Designing a minibinder against a copper amine oxidase

The target was a protein from Xanthomonadaceae annotated as a copper amine oxidase, and the sequence used may be just one domain of it.

Target sequence: MVVHKTPTCGCCGLWVDHVREAGFPVEVHDMDDLGPVKQRLGIPYGKGSCHTAEVDGYAIEGHVPAQDIKRLLAERPDARGLVLPGMPMGSPGMEMPDGRSQPYTVELVRPDGSTEAFASH

The binding site was built mostly from loops, which offered methionine and proline side chains for nonpolar packing and exposed backbone for hydrogen bonding. The binder was a helical protein of 69 residues.

Starting binder: GPSYEYRRRAREYAERTMREFGISEEEALREYLERMFASVNSEEDFENFQKSFREMMEFIREEKRRRNQ

Nothing was measured in a laboratory: every structure and outcome here was computed.

At the start, the binder's second helix laid Y32, R35 and M36 against the target's methionine-rich loop, which carried M87, M89, M94 and M96. Its third helix ran from target Y45 and G48 to target M89 and P103. Each candidate was made from the best design so far and compared with it, and replacements were carried forward only when the prediction improved.

1. The binder was changed by R35I and S39F, with no net effect on predicted binding. In the second helix, R35 had packed against target C11 and M94 and hydrogen-bonded to the backbone of G93 and E95, whereas isoleucine only grazed the target. Phenylalanine kept serine's contacts with target C50 and M87 and added C9. A gain may have offset a loss, and neither replacement was kept.

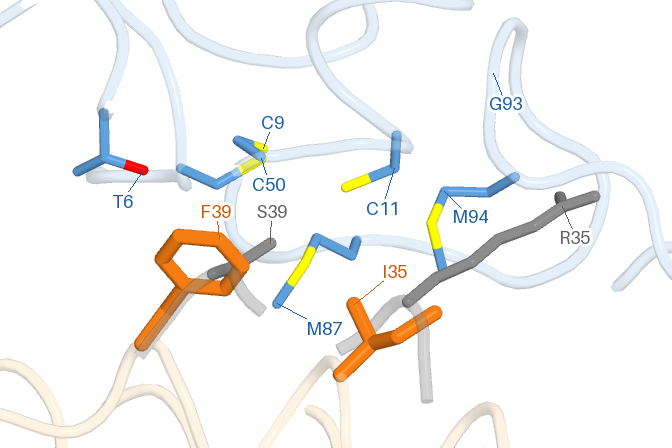
Binder replacements S39F and R35I near target C9, C11, C50 and M87, with old side chains gray, new ones orange and target residues blue. Dashes in these pictures mark polar contacts in a single prediction; some don't hold up in repeat predictions, and the text doesn't count them.

2. The E31I and N48Y variant lost much of its predicted affinity. Binder E31 had rested on target P97, while N48, in the third helix, had packed against target G48 and bonded to its backbone. The variant could not be placed reliably on the target. Tyrosine may have been too bulky for so close an approach, although this pair did not separate the two replacements.

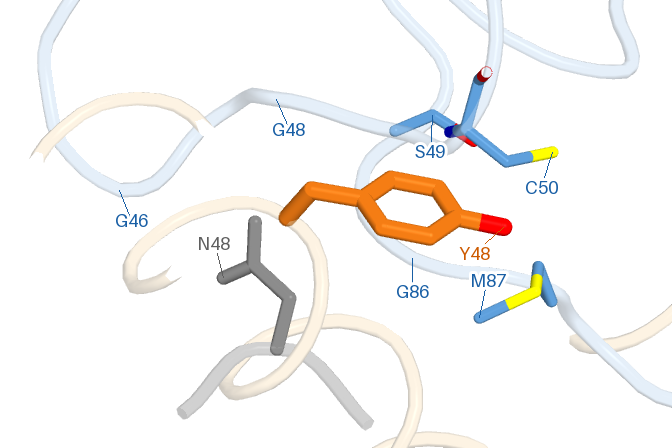
Binder N48Y, laid onto the earlier design's pose, near target G46, G48 and S49.

3. When E31R and Y32D were applied, predicted binding went down sharply. Binder Y32 had packed among target M89, M94 and M96 and bonded to the backbone of M87, with E31 nearby on target P97. No trustworthy bound arrangement emerged. Placing a charged aspartate among methionines was a plausible cost, but the charge reversal at position 31 could also have contributed.

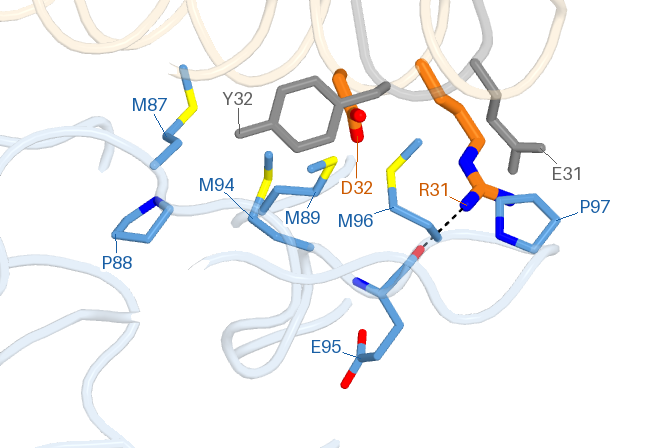
Binder Y32D and E31R beside target M89, M94, M96 and P97.

4. In predicted binding, the E31I and A38G variant was essentially unchanged. Isoleucine rested on target P97 as glutamate had. Binder A38 had only brushed target T6, T8 and C9, and glycine made a backbone hydrogen bond to T8. Neither was kept, but the tolerance of E31I here pointed to N48Y as the likelier problem in candidate 2.

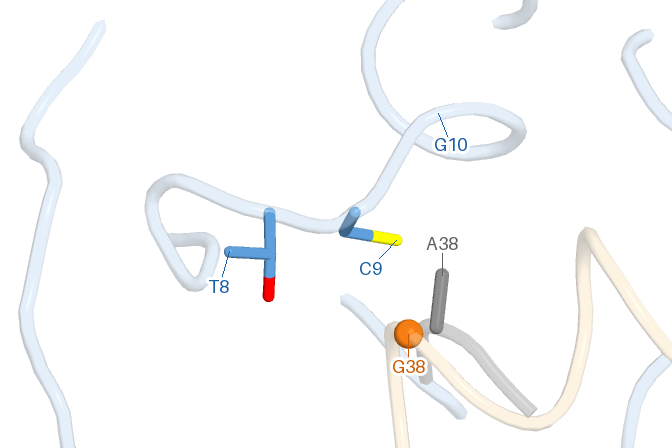
Binder A38G beside target T8, C9 and G10.

5. The binder was changed by E47D alone, and a large predicted impairment followed. E47, in the third helix, had hydrogen-bonded to target Y45, and the variant had no dependable placement. Aspartate keeps the charge but is one methylene shorter, so reach or its weaker preference for helices may have mattered.

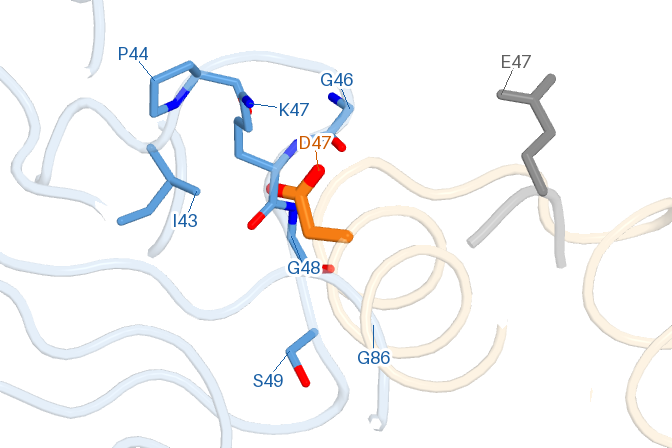
Binder E47D, laid onto the earlier design's pose, near target P44, G46 and K47.

6. The Y32L, R35L and E47R variant was predicted to lose a great deal of affinity. All three original side chains had made hydrogen bonds: Y32 and R35 to the backbone of the target's methionine-rich loop, and E47 to target Y45. Leucine side chains cannot make such bonds, and arginine reversed the charge at position 47. Without a reliable complex, the loss could not be assigned to any one change.

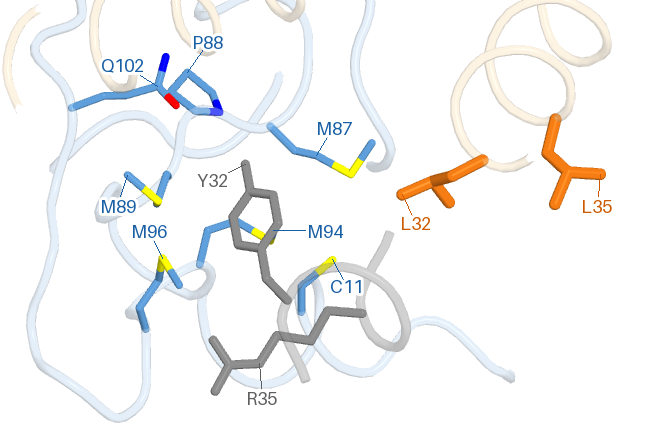
Binder Y32L and R35L, laid onto the earlier design's pose, near target C11, M87 and M94.

7. With A28W, Y32I and F59W applied, predicted binding stayed flat. Binder A28 had scarcely reached the target, whereas tryptophan covered target M89, M96 and P97. The smaller I32 retained only target M94, and W59 added target M96 and R100 to the contacts of phenylalanine. The larger rings may have filled in for the missing tyrosine, and the starting design remained the best design so far.

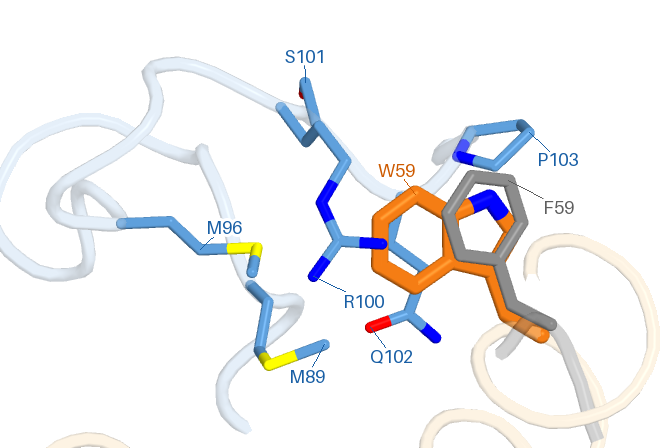
Binder F59W among target M89, M96, R100 and P103.

8. Binding-wise, the N41L variant was severely impaired in the prediction. N41, in the loop between the binder's second and third helices, had packed against target T6, and no convincing placement was found with leucine. Since the two side chains are similar in size, the polar amide or its influence on the loop's shape probably mattered.

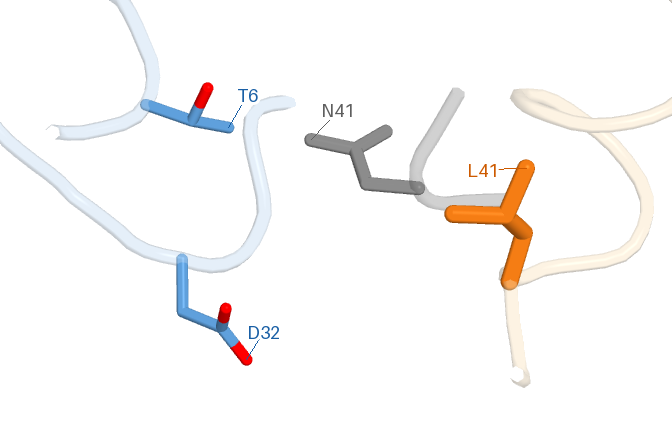
Binder N41L, laid onto the earlier design's pose, near target T6 and D32.

9. The binder was changed by E25Y, N48T and M56S, and predicted binding suffered greatly. Binder E25 had formed a salt bridge with target R100, N48 had bonded to the backbone of target G48, and M56 had packed against target M89. The new contacts could not be established. A charge, an amide and a long nonpolar side chain were removed together, and any of them might have been responsible.

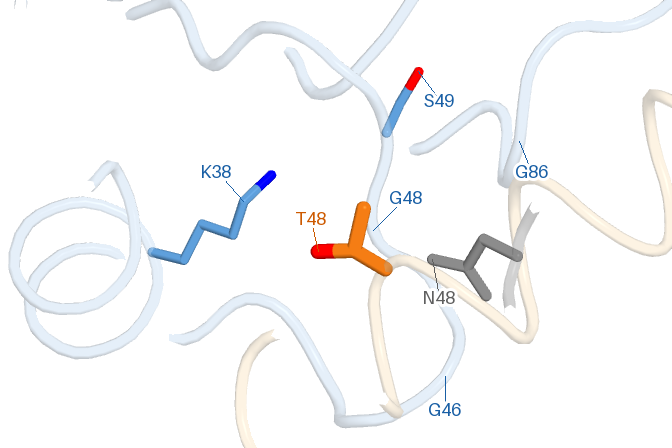
Binder N48T, laid onto the earlier design's pose, near target G46, G48 and S49.

10. The A28S and K51R variant gained predicted affinity. Serine, like alanine, only skimmed target P97. In the third helix, K51 had lacked a steady partner, but arginine, with its several hydrogen-bond donors, reached the backbone of target G46. Elsewhere, binder Y32 bonded to the backbone of target M94, binder M36 packed against that methionine, and binder N41 bonded to target T6. The benefit may therefore have come from a broader resettling, and both replacements were carried forward.

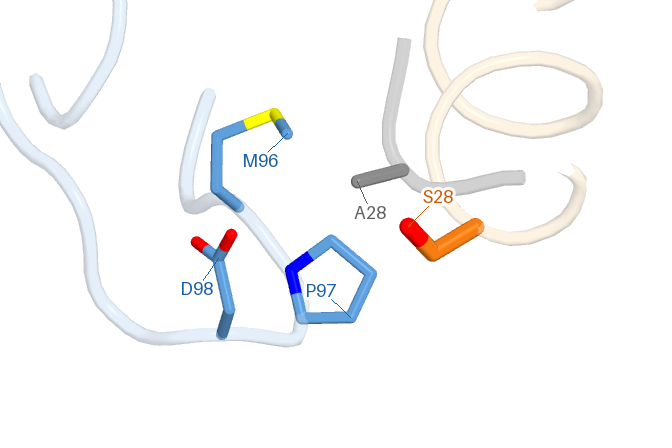
Binder A28S beside target M96, P97 and D98.

11. When A38T was applied, computed binding held level. In the best design so far, A38 already hydrogen-bonded through its backbone to target T8, and threonine did the same. A bond made by the main chain would be expected to tolerate a modest change of side chain. The replacement was not kept.

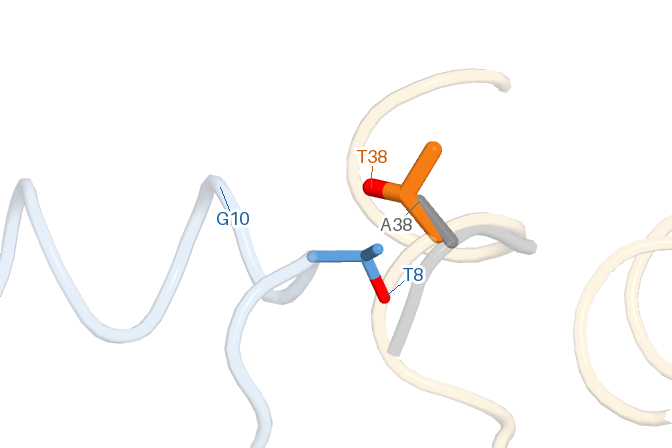
Binder A38T beside target T8 and G10.

12. In modelled binding, the L29M, M36F and E44S variant was about the same. Binder position 29 loosened its contact with target M96, F36 packed against target M87 and M94 as methionine had, and S44 lost touch with target Y45. The bond from binder E47 to Y45 also disappeared, suggesting that this bond alone did not explain candidate 5. None of the three was retained.

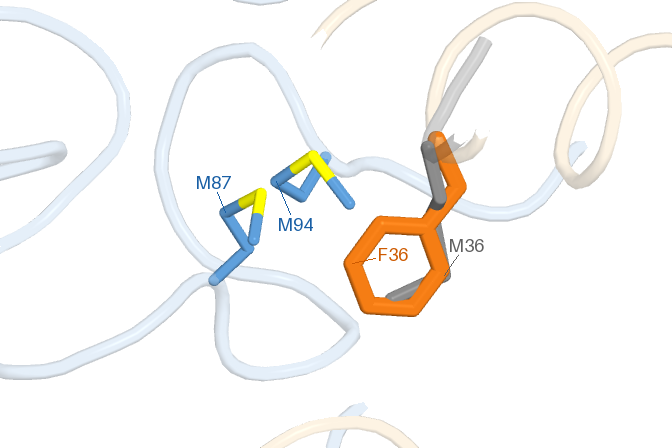
Binder M36F against target M87 and M94.

13. The binder was changed by F59W alone, and no net effect on binding was predicted. Either ring packed against target M89, S101, Q102 and P103, while binder Y32 lost its bond to the backbone of target M94. Phenylalanine apparently covered this patch adequately, and it stayed.

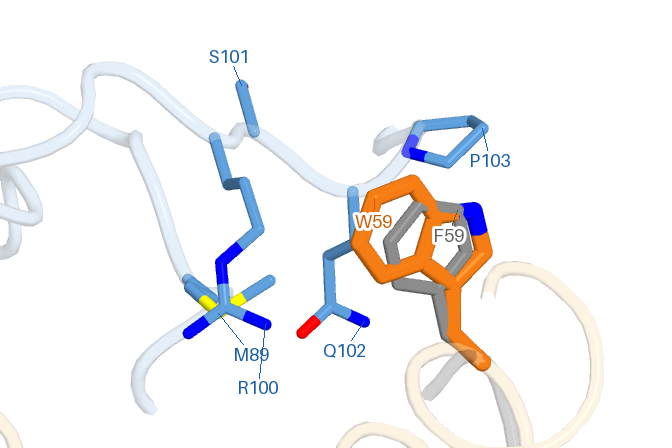
Binder F59W against target M89, S101, Q102 and P103.

14. The L29Y, S39Y and N48S variant lost predicted affinity. Binder Y29 gave up leucine's packing against target M96, Y39 extended from target C50 to S49 and M87, and S48 preserved the bond to the backbone of target G48. The contacts gained by binder Y32, M36 and N41 in candidate 10 vanished. The new side chains may have shifted the binder's seating, but their effects were not separable.

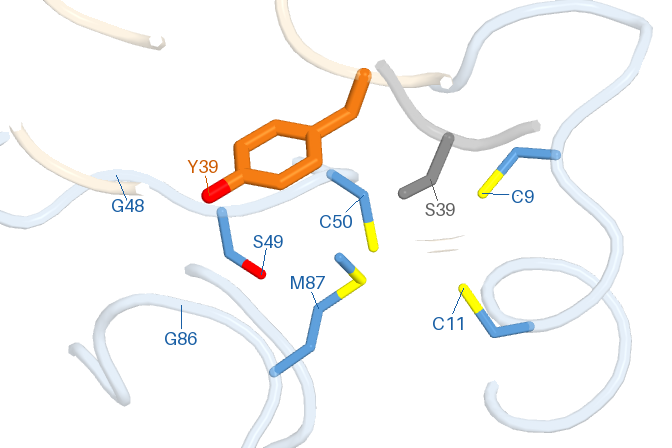
Binder S39Y near target C9, S49, C50 and M87.

15. When S52T was applied, predicted binding went down. S52, in the third helix, had packed against target G86 and hydrogen-bonded to the backbone of M87. Threonine kept the packing but lost the bond, and the same three contacts of binder Y32, M36 and N41 were lost again. Threonine still has a hydroxyl, so its extra methyl group probably hindered a close fit against the target's backbone.

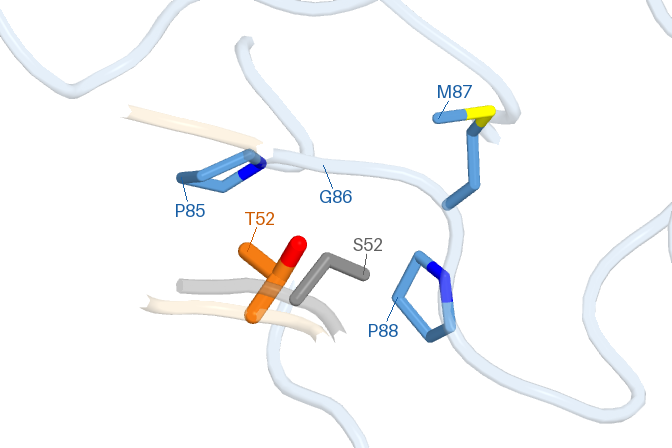
Binder S52T beside target P85, G86, M87 and P88.

16. Binding-wise, the S52K and F59Y variant was predicted to be greatly impaired. Lysine touched target P85 in place of G86 and made no bond to M87. Tyrosine kept most of phenylalanine's packing and added a bond to the backbone of target S101. Given candidate 15, the long, charged lysine was the likelier cause, although F59Y was never tested alone.

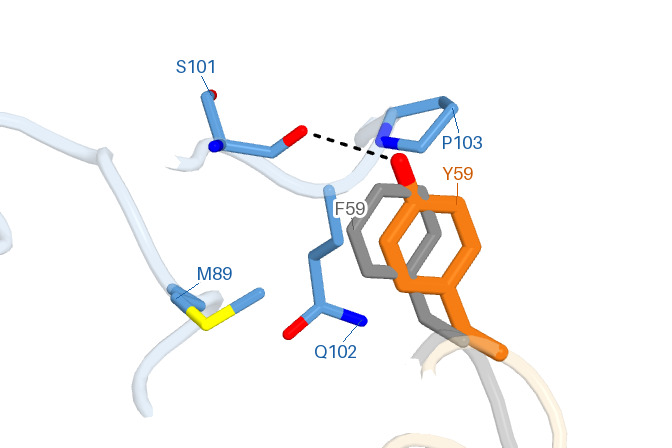
Binder F59Y beside target M89, S101, Q102 and P103.

17. The binder was changed by Y32I, A38G and S39A, and what followed was enhanced predicted binding. I32 packed against target M94 and M96 without tyrosine's hydrogen bond, G38 kept the backbone bond to target T8, and A39 touched target C9 as well as C50. Binder R35 gained target L14, while R51 lost its bond to target G46. Smaller, nonpolar residues may have let the second helix settle against this sulfur-rich surface. All three were carried forward, with the credit belonging to the set.

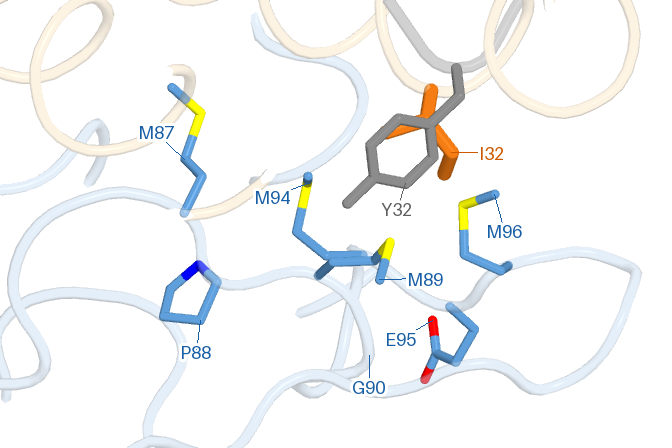
Binder Y32I among target M87, M89, M94 and M96.

18. The E26D variant gained affinity in the prediction. In the loop before the binder's second helix, E26 had made no lasting contact, whereas aspartate formed a salt bridge with target R100 despite lying near the like-charged D98. Binder S28 gained a bond to the backbone of target D98, and R7, in the first helix, packed against and bonded to target T8. The shorter side chain may have positioned its charge and the loop more favorably, and it was kept.

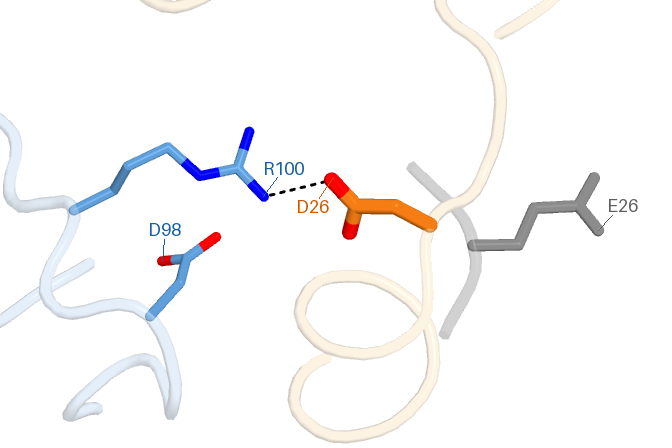
Binder E26D near target D98 and R100.

The best design overall carried E26D, A28S, Y32I, A38G, S39A and K51R. Its predicted binding was far better than that of the starting design, and its interface was modelled with confidence.

Final binder: GPSYEYRRRAREYAERTMREFGISEDESLREILERMFGAVNSEEDFENFQRSFREMMEFIREEKRRRNQ

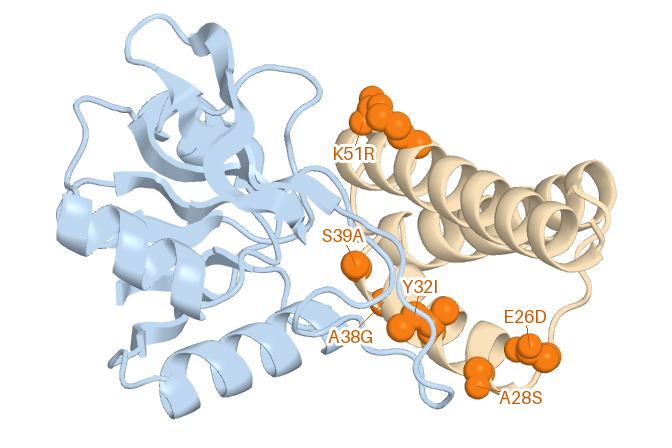
The whole final complex, with the target pale blue, the binder pale orange and side chains that differ from the start as orange spheres.

Against this target, the predictions favored nonpolar cover for the methionine-rich loop: binder I32 on target M94 and M96, binder M36 and F49 on target M87, and binder M56, F59 and I60 on target M89. Larger rings at binder positions 36 and 59 brought no evident gain, whereas small residues at 38 and 39, facing target T8, C9 and C50, did well in combination with I32.

Around that core, the predictions favored closely fitted polar side chains: serine at binder position 52 for the backbone of target M87, asparagine at 41 for target T6 and T8, aspartate at 26 for target R100, and serine at 28 for target D98. The clearest changes to avoid were enlarging S52, making N41 a leucine and shortening E47, even though E47 had no steady contact in the final complex. Keeping binder N48 against target G48 also looked prudent, since every candidate that replaced it fared worse, although each of those carried other replacements too.